# Improving a Modelled Antibody Against FeoA, One Variant at a Time

The target is a FeoA family protein from Halanaerobium.

Target sequence: MQLQKKLSLKNIPENSEAEILYVPEHSLLAPLGLRKGKKIKILSSQAWNGPLVVEIEGRQIALAKDIAKDILVRHEVLTHAAI

Starting antibody Fv, heavy chain (HC) and light chain (LC), each numbered sequentially along its own chain: VH: QVQLPESGPRLVKPSETLSLTCSVSGESITASNVAWTWIRQHPGKGLEWIGNITHGIGVNYSPSLKTRLTISIDTSKNQFYLRLNSATAADTAVYYCARIKGIPLPSGGTVYVIDVWGQGTTVTVSS VL: DIVMTQSPLSLPVTPGEPASISCRSSQSLLGSDGNTYLDWYLQKPGQSPQLLIYLVSNRFSGVPDRFSGSGSGTYFTLKISRVEAEDVGVYYCMQSLDGSWTFGQGTKVEIK

In silico complex, binder last:
Amino acid sequence: MQLQKKLSLKNIPENSEAEILYVPEHSLLAPLGLRKGKKIKILSSQAWNGPLVVEIEGRQIALAKDIAKDILVRHEVLTHAAI
Amino acid sequence: QVQLPESGPRLVKPSETLSLTCSVSGESITASNVAWTWIRQHPGKGLEWIGNITHGIGVNYSPSLKTRLTISIDTSKNQFYLRLNSATAADTAVYYCARIKGIPLPSGGTVYVIDVWGQGTTVTVSS
Amino acid sequence: DIVMTQSPLSLPVTPGEPASISCRSSQSLLGSDGNTYLDWYLQKPGQSPQLLIYLVSNRFSGVPDRFSGSGSGTYFTLKISRVEAEDVGVYYCMQSLDGSWTFGQGTKVEIK
Repeated sequence: MQLQKKLSLKNIPENSEAEILYVPEHSLLAPLGLRKGKKIKILSSQAWNGPLVVEIEGRQIALAKDIAKDILVRHEVLTHAAI
Repeated sequence: QVQLPESGPRLVKPSETLSLTCSVSGESITASNVAWTWIRQHPGKGLEWIGNITHGIGVNYSPSLKTRLTISIDTSKNQFYLRLNSATAADTAVYYCARIKGIPLPSGGTVYVIDVWGQGTTVTVSS
Repeated sequence: DIVMTQSPLSLPVTPGEPASISCRSSQSLLGSDGNTYLDWYLQKPGQSPQLLIYLVSNRFSGVPDRFSGSGSGTYFTLKISRVEAEDVGVYYCMQSLDGSWTFGQGTKVEIK
């Protein structure tokens, strides 16, 4: 059984997929393709303050991590067969 | 009044880098609620989006160009740039820089449109 | 990429008569927020493009009310109720649903 968790995009591990649940309404994220309901994959998430590199709609984009922290996603977390 | 003149060499040789500058006047390039974009128009064809950049947020490239394309901002000069490496004749076009602006909706959301365009500059890639 | 297909590609018009341009997308332009992300631009001869209509039917500031847009899903129409000489140029539909914005091929409107 898989559990889905609402998380900040900044904290999603590399090679993980997520679905965007919320983007700030005053943000310029729509021109990057970041809208509610879109599927997104984390390609690179270095521990340093470099950008988060993501794949969305077959495009790779670089996103500032302090912007990514305000984007909420639904992400599959580690699961077990119990609950 | 926002104006977006494009500048750069009008003739580029094949395999060289196509480099253009958009000089933003009448507004700070770091203004909130705006992003900056490059769009081109091939001879006898329609418009093709190239990419966009928002200061402090991110950059987005057309998939067909992403391996050759760099878009960047220099806030001190109030300019943003297009670099397209390894130019070919297929890159011959009129190049526009433009502003993406948020329009508030009655519903409380925001839609983003291209509301200001530069005059365009023709770049020919030819030996 | 979402493919935008316009019809017709050339539209000769007589001033005072209506004109209609269609645009079809390869997939629905309806977003999860309920908005439909279809815009119309006009490029007059010798000029840069200018925004006419956003989100299917909203006229941009300064656009005359003889321009109207309609449609949903994958099929959209721009109408000019009474064409004027200043309306000549190339009309483009454009989708802004995904981050890879794509334009139609353009419809050239000219006085016959």

The structures and binding effects described here are plausible, but all of them were computed and none was measured.

## 1. HC A35M

This variant carried one substitution, A35M, in CDR-H1. Here is the call for it: predicted binding was up, and by a large margin. The variant became the new parent sequence.

In the starting design, HC A35 made only slight contact with target L28. The longer M35 packed against target L28 and P31. Around it, HC Y61 gained a backbone-to-backbone hydrogen bond with target Q60, HC P63 packed on target G58, and HC K66 formed a salt bridge with target E55. There were losses too: the side chains of HC N52 and HC N60 gave up hydrogen bonds to the backbone of target P31, and HC Y112 no longer packed on target A30. The likeliest reason for the gain is that methionine offers much more nonpolar surface than alanine to a nonpolar patch.

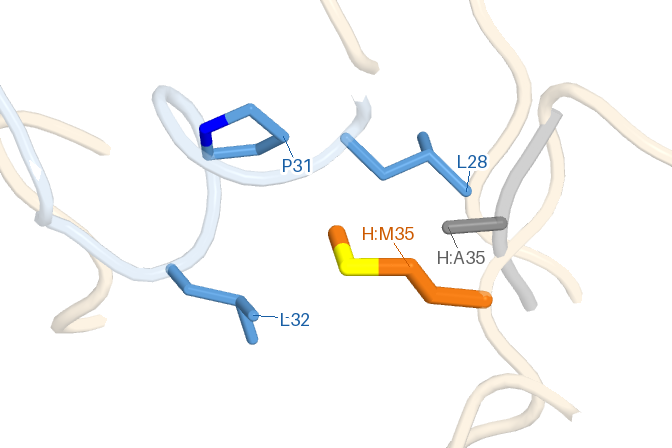
Close-up of HC A35M with target residues L28, P31 and L32; the old side chain is gray, the new one orange and the target's residues blue. These views use one predicted model apiece and draw its polar contacts as dashes; the text follows the consensus of the predictions, so the two can differ.

## 2. LC D98Y

The substitution here was D98Y, in CDR-L3. Relative to the parent sequence, predicted binding deteriorated sharply, so the parent stayed in place.

LC D98 had formed salt bridges with target R35 and K38, while sitting close to the like-charged target E57. Its backbone also hydrogen-bonded to target R59. Y98 kept that backbone bond and packed on target E57, but it could not form the salt bridges. Elsewhere, LC G99 lost its backbone-to-backbone hydrogen bond with target P31. The loss of a negative charge facing two positive ones probably cost more than the ring's new packing returned.

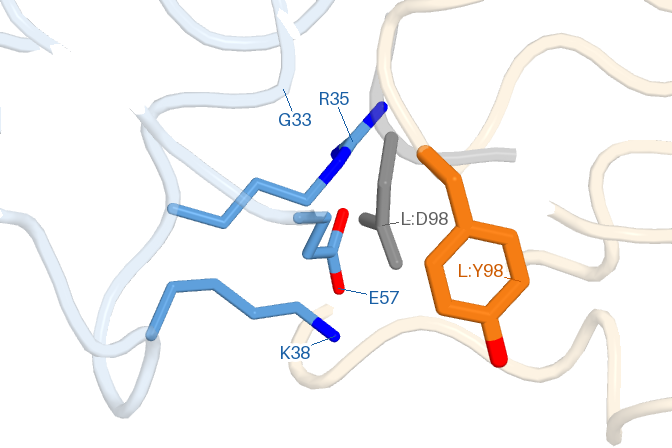
Close-up of LC D98Y with target residues G33, R35, K38 and E57.

## 3. LC S32W

This variant replaced a small polar residue in CDR-L1 with the largest aromatic one, S32W. Comparing the variant with the parent sequence on predicted binding, the advantage went to the variant, by a plain margin. W32 was carried forward.

In the parent, LC S32 had no lasting contact with the target. LC W32 packed on target R35. The backbone-to-backbone hydrogen bond between LC G99 and target P31 was lost, yet the prediction still improved. A broad aromatic ring is a good partner for an arginine side chain, which may explain the gain.

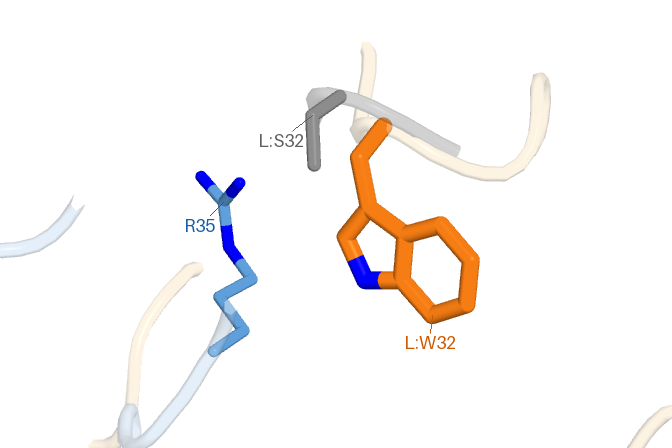
Close-up of LC S32W with target residue R35.

## 4. HC T54V, HC V59Y and HC Y112F

Three heavy-chain substitutions arrived together: T54V and V59Y in CDR-H2, and Y112F in CDR-H3. All told, the variant was predicted to bind the target more strongly, again by a plain margin, and it became the parent sequence.

At position 54, packing moved from target L28 to target L32. At position 59, the backbone-to-backbone hydrogen bond with target A62 was kept, and Y59 added a hydrogen bond to target Q60 along with packing on Q60 and A62. F112 kept the packing of Y112 on target L28 and P31 and extended it to S27. HC M35 regained its packing on target L28, the side chain of HC N60 exchanged a hydrogen bond to R59 for one to the backbone of L32, and the backbone of LC G99 hydrogen-bonded to R59. LC D98 also no longer sat close to target E57. Y59 made the most new contacts, but because the three changes were never separated, none can be given the credit.

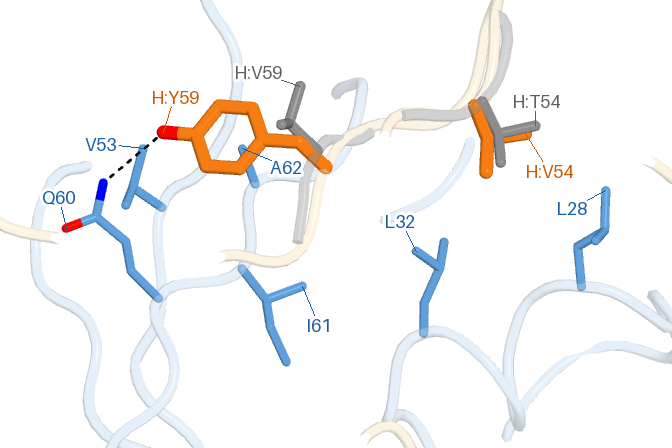
Close-up of HC V59Y and HC T54V with target residues L28, L32, V53, Q60, I61 and A62.

## 5. HC N60M

The next substitution, N60M, was in CDR-H2. There was reason to expect that it would make binding to the target much weaker, and the parent sequence was kept.

The side chain of HC N60 had hydrogen-bonded to the backbone of target L32 while packing on L32 and I61. M60 kept the packing but lost the hydrogen bond. Nearby, HC M35 stopped packing on target L32, HC W49 on R59 and HC Y59 on Q60, and LC D98 again came close to the like-charged E57. Methionine's side chain cannot replace asparagine's polar group, which is a probable part of the cost.

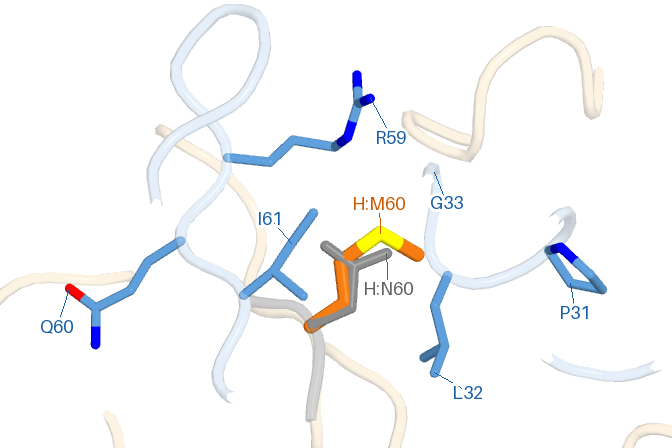
Close-up of HC N60M with target residues P31, L32, G33, R59, Q60 and I61.

## 6. HC Y61N, HC F112D and LC D98W

This variant combined Y61N in CDR-H2, F112D in CDR-H3 and D98W in CDR-L3. For this binder, the combination was predicted to hinder binding severely, and it was set aside.

In the parent, HC Y61 paired with target Q60 through the backbone and packed on it, HC F112 packed on S27, L28 and P31, and LC D98 held salt bridges with R35 and K38. The model of the variant did not place the new residues reliably, so their contacts cannot be described. One inference is that the swaps put a charge where an aromatic ring had packed and removed a charge where one had been paired, but the blame cannot be divided among the three.

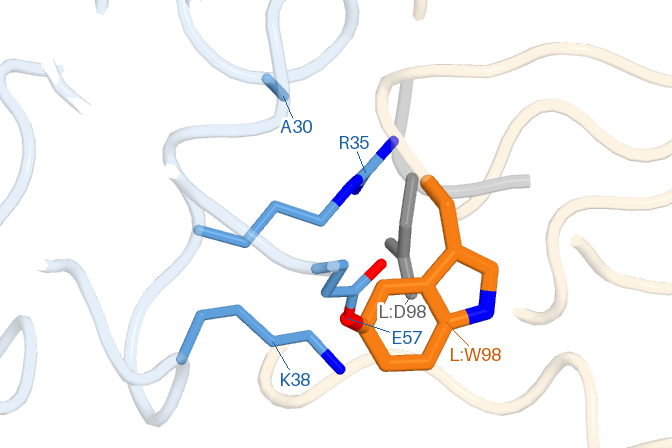
Close-up of LC D98W with target residues A30, R35, K38 and E57.

## 7. HC Y61H

Here Y61H, in CDR-H2, was tried alone. The call was that predicted binding was plainly down, and Y61 was retained.

HC H61 kept the backbone-to-backbone hydrogen bond with target Q60 but lost the packing of Y61 on that residue. HC K66 also stopped packing on target G58, while HC N60 gained a hydrogen bond to target R59. Histidine's smaller ring probably covers Q60 less well than tyrosine's.

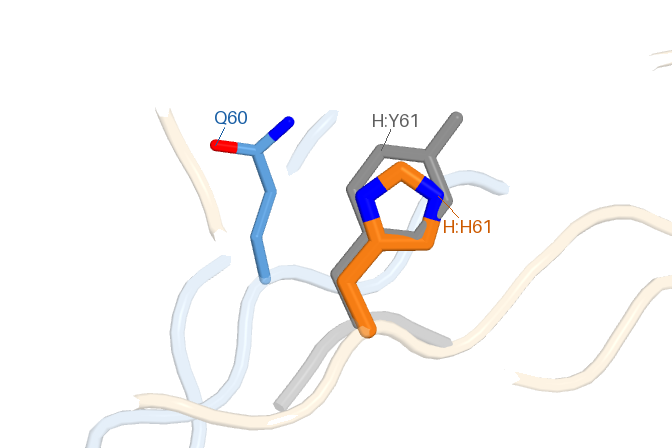
Close-up of HC Y61H with target residue Q60.

## 8. HC I57R, HC Y59V and LC D98L

This variant joined I57R and Y59V, both in CDR-H2, to D98L in CDR-L3. Relative to the parent sequence, predicted binding deteriorated by a large margin, and the parent stood.

HC I57 had packed on target H26, L28 and I67 and paired with A64 through the backbone. HC Y59 had bonded to and packed on Q60, and LC D98 had its salt bridges with R35 and K38. No trustworthy arrangement of the replacements was obtained. Arginine's charge seems poorly suited to the largely nonpolar surroundings of I57, though the result belongs to all three substitutions.

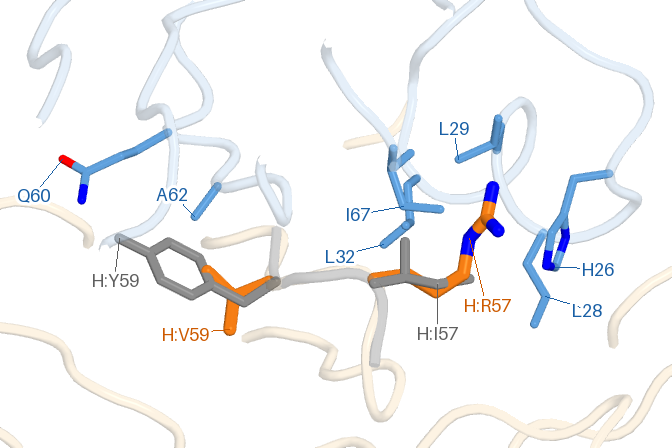
Close-up of HC I57R and HC Y59V, the variant laid onto the earlier design's pose, with target residues H26, L28, L29, L32, Q60, A62 and I67.

## 9. HC G56D, HC N60Y and LC S100A

The substitutions were G56D and N60Y in CDR-H2 and S100A in CDR-L3. Comparing the variant with the parent sequence on predicted binding, the advantage went heavily to the parent, which was kept.

HC G56 and LC S100 had made only marginal contact with the target, the first near A64 and I67, the second near R59. HC N60 had done more, hydrogen-bonding to the backbone of L32 and packing on L32 and I61. The new residues could not be placed with any certainty. Tyrosine's bulk at position 60 is one possible cause, but the contacts do not settle the matter.

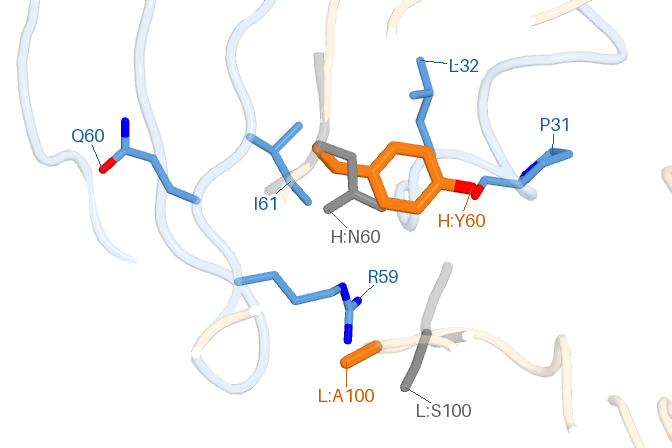
Close-up of HC N60Y and LC S100A, the variant laid onto the earlier design's pose, with target residues P31, L32, R59, Q60 and I61.

## 10. HC G56A, HC F112I and LC D98Q

This variant combined G56A in CDR-H2, F112I in CDR-H3 and D98Q in CDR-L3. All told, it was predicted to bind the target far more weakly, and it was not carried forward.

The parent's HC F112 packed on target S27, L28 and P31, and its LC D98 paired with R35 and K38; HC G56 contributed little directly. The variant's own contacts could not be modelled dependably. Glutamine is close to aspartate in polarity but has no charge, so losing the salt bridges is a reasonable suspicion, not an isolated cause.

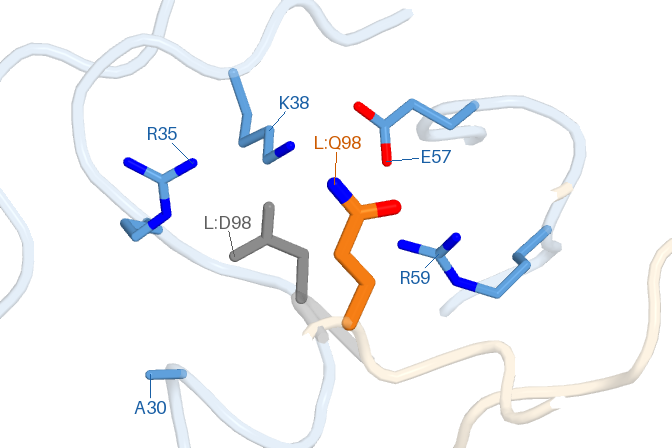
Close-up of LC D98Q, the variant laid onto the earlier design's pose, with target residues A30, R35, K38, E57 and R59.

## 11. LC G99S

A single substitution, G99S, was made in CDR-L3. There was reason to expect that it would make binding to the target much weaker, and G99 stayed.

In the parent, the backbone of LC G99 hydrogen-bonded to target R59. Whether S99 could do the same is unknown, since its position was not modelled reliably. Serine is small, so the inference is that this spot may have little room for even a modest side chain.

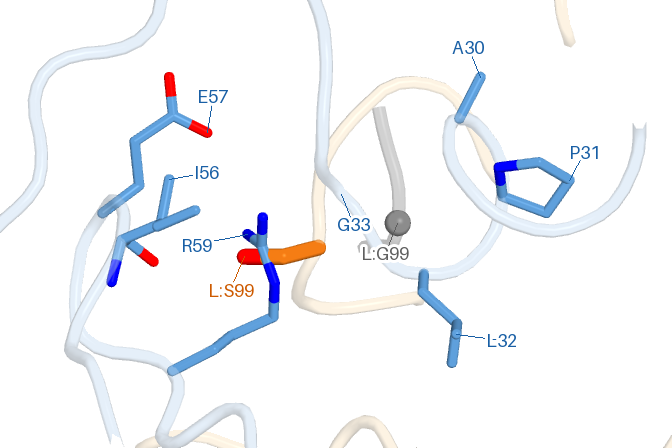
Close-up of LC G99S, the variant laid onto the earlier design's pose, with target residues A30, P31, L32, G33, I56, E57 and R59.

## 12. HC I57T, LC D98E and LC G99R

This variant paired I57T in CDR-H2 with D98E and G99R, neighbors in CDR-L3. For this binder, the set was predicted to hinder binding badly, and the parent sequence remained.

HC I57 had packed on target H26, L28 and I67, LC D98 had bridged to R35 and K38, and the backbone of LC G99 had bonded to R59. None of the three replacements had a dependable position. D98E preserves the negative charge, so loss of charge there cannot be the explanation. The large side chain of R99 is a more natural suspect, but nothing here isolates it.

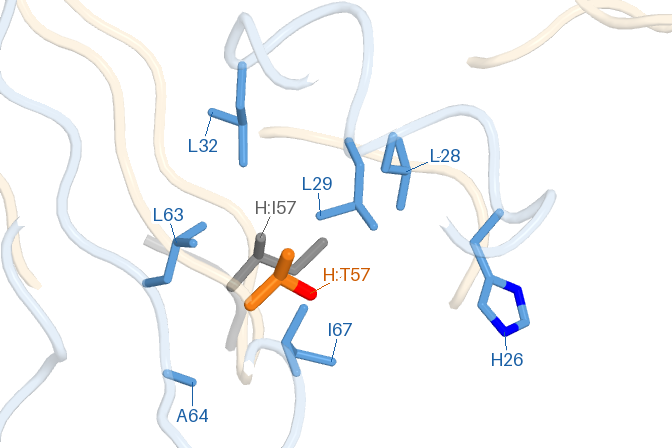
Close-up of HC I57T with target residues H26, L28, L29, L32, L63, A64 and I67.

## 13. HC F112L

F112L, in CDR-H3, exchanged an aromatic side chain for a branched nonpolar one. The call was that predicted binding was plainly down, and F112 was retained.

HC L112 still packed on target L28 and P31 but lost S27, and HC M35 no longer packed on L28. Several contacts appeared: HC N33 hydrogen-bonded to target S27, HC V54 packed on L28, and HC N60 hydrogen-bonded to R59. They evidently did not compensate. Leucine is nonpolar but has no ring, which suggests that aromatic character matters here.

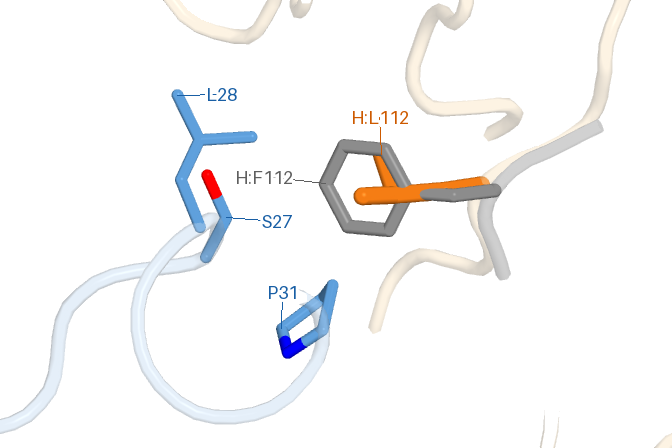
Close-up of HC F112L with target residues S27, L28 and P31.

## 14. LC G99Y

G99Y placed a large aromatic side chain in CDR-L3. Relative to the parent sequence, predicted binding deteriorated by a large margin, and glycine was kept.

The parent's backbone hydrogen bond from LC G99 to target R59 was the contact at stake, and Y99 could not be positioned with confidence. Tyrosine is far bulkier than glycine, so crowding is the simplest inference.

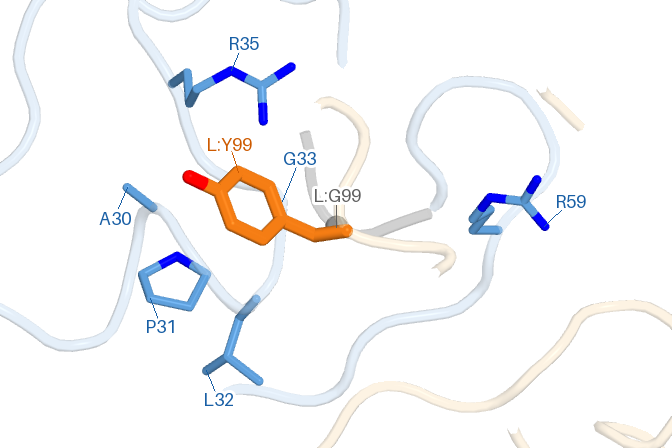
Close-up of LC G99Y with target residues A30, P31, L32, G33, R35 and R59.

## 15. HC F112H

F112H, in CDR-H3, swapped one aromatic ring for a more polar one. Comparing the variant with the parent sequence on predicted binding gave roughly a tie, so the parent was left unchanged.

HC H112 kept all the packing of F112 on target S27, L28 and P31. Its side chain added a hydrogen bond to the backbone of S27, and HC V54 gained packing on L28. The preserved aromatic packing may explain why nothing was lost; the contacts do not show why the additions brought no gain.

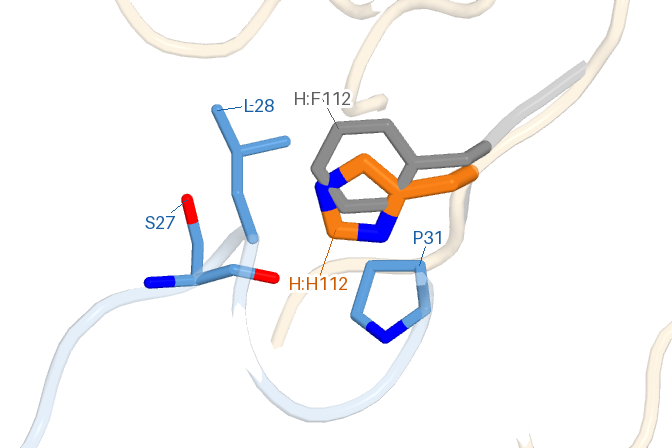
Close-up of HC F112H with target residues S27, L28 and P31.

## 16. HC F112I

F112I was now tested by itself in CDR-H3. All told, the variant was predicted to bind the target more weakly, by a plain margin, and F112 was kept.

HC I112 packed only on target P31, losing S27 and L28. HC I57 also let go of L28, HC N60 lost its hydrogen bond to the backbone of L32, and HC K66 lost its packing on G58. New contacts from HC N33 to S27 and from HC V54 to L28 did not make up the difference. Isoleucine, like leucine, lacks the ring that seems to suit this site.

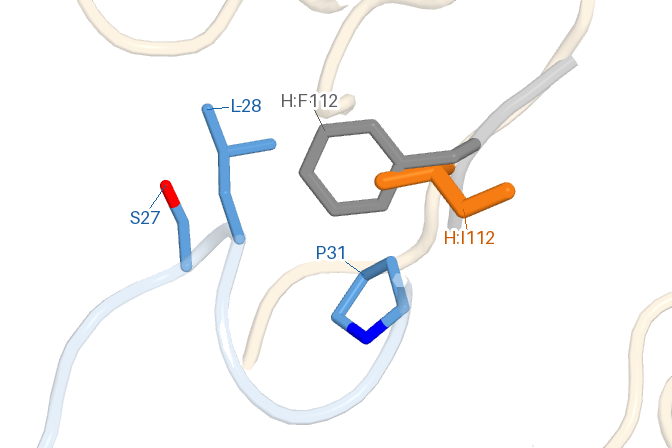
Close-up of HC F112I with target residues S27, L28 and P31.

## 17. HC G58A

G58A added a single methyl group in CDR-H2. There was reason to expect that it would make binding to the target weaker, by a plain margin, and G58 was retained.

HC G58 had lightly touched target A62 and L63; A58 made similarly light contact with those two and with L32 and I61. The larger changes were around it. HC I57 lost its packing on L28, HC Y59 its packing on Q60, and HC N60 exchanged its hydrogen bond to the backbone of L32 for one to R59. LC D98 also came close to the like-charged E57. Even a small added side chain may be enough to disturb the neighboring contacts.

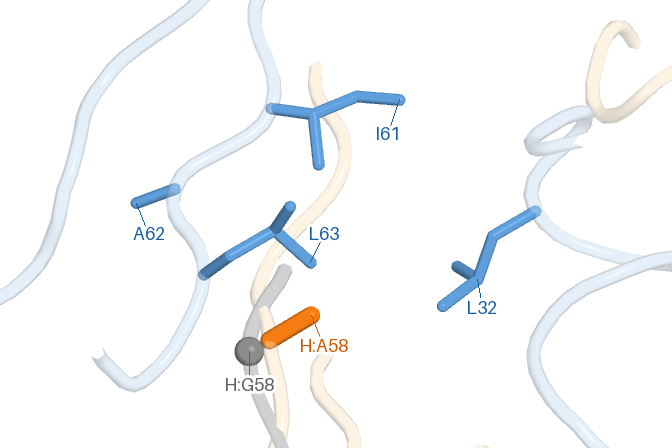
Close-up of HC G58A with target residues L32, I61, A62 and L63.

## The best design

The strongest predicted binder was the parent sequence established by the fourth variant. It carries HC A35M, T54V, V59Y and Y112F together with LC S32W, and it was predicted to bind far better than the starting antibody.

Final sequence: VH: QVQLPESGPRLVKPSETLSLTCSVSGESITASNVMWTWIRQHPGKGLEWIGNIVHGIGYNYSPSLKTRLTISIDTSKNQFYLRLNSATAADTAVYYCARIKGIPLPSGGTVFVIDVWGQGTTVTVSS VL: DIVMTQSPLSLPVTPGEPASISCRSSQSLLGWDGNTYLDWYLQKPGQSPQLLIYLVSNRFSGVPDRFSGSGSGTYFTLKISRVEAEDVGVYYCMQSLDGSWTFGQGTKVEIK

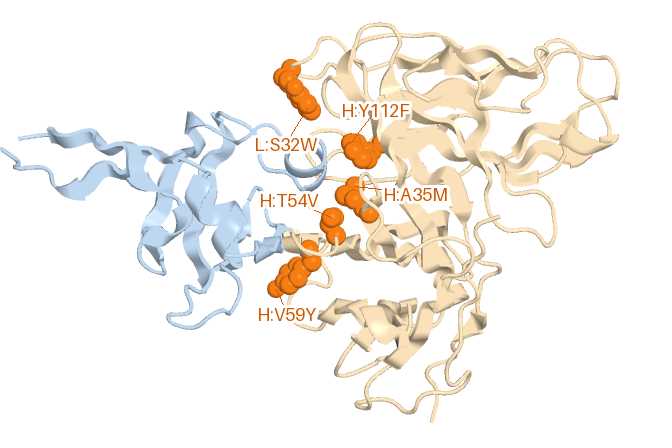
The whole final complex, with the target pale blue, the binder pale orange, and the side chains that differ from the start shown as orange spheres.

## What this target wants from a binder

The predictions favor a nonpolar heavy-chain surface against target L28, P31 and L32. HC position 35 wants a long nonpolar side chain such as methionine. HC position 112 wants an aromatic ring: phenylalanine and histidine came out about equal, while leucine and isoleucine were weaker. HC I57 also packs in this region and is best left nonpolar, although its replacements were tested only in combinations.

Along the target strand from R59 to A62, the predictions favor asparagine at HC position 60, where packing without the polar group was not enough, and tyrosine at HC position 61, where histidine was weaker. Tyrosine at HC position 59 makes good contacts, but its own contribution was never isolated. HC G58 is best left as glycine.

On the light chain, target R35 and K38 call for a negative charge at position 98. Tyrosine there was much weaker, and the status of glutamate is unresolved because it was tried only alongside other changes. A tryptophan at position 32 suits R35. Position 99 should stay glycine, since both serine and tyrosine were predicted to be very costly.

The main things to avoid are giving up the charge at LC 98, adding side chains at the tight glycines, and trading a polar contact for nonpolar bulk at HC 60.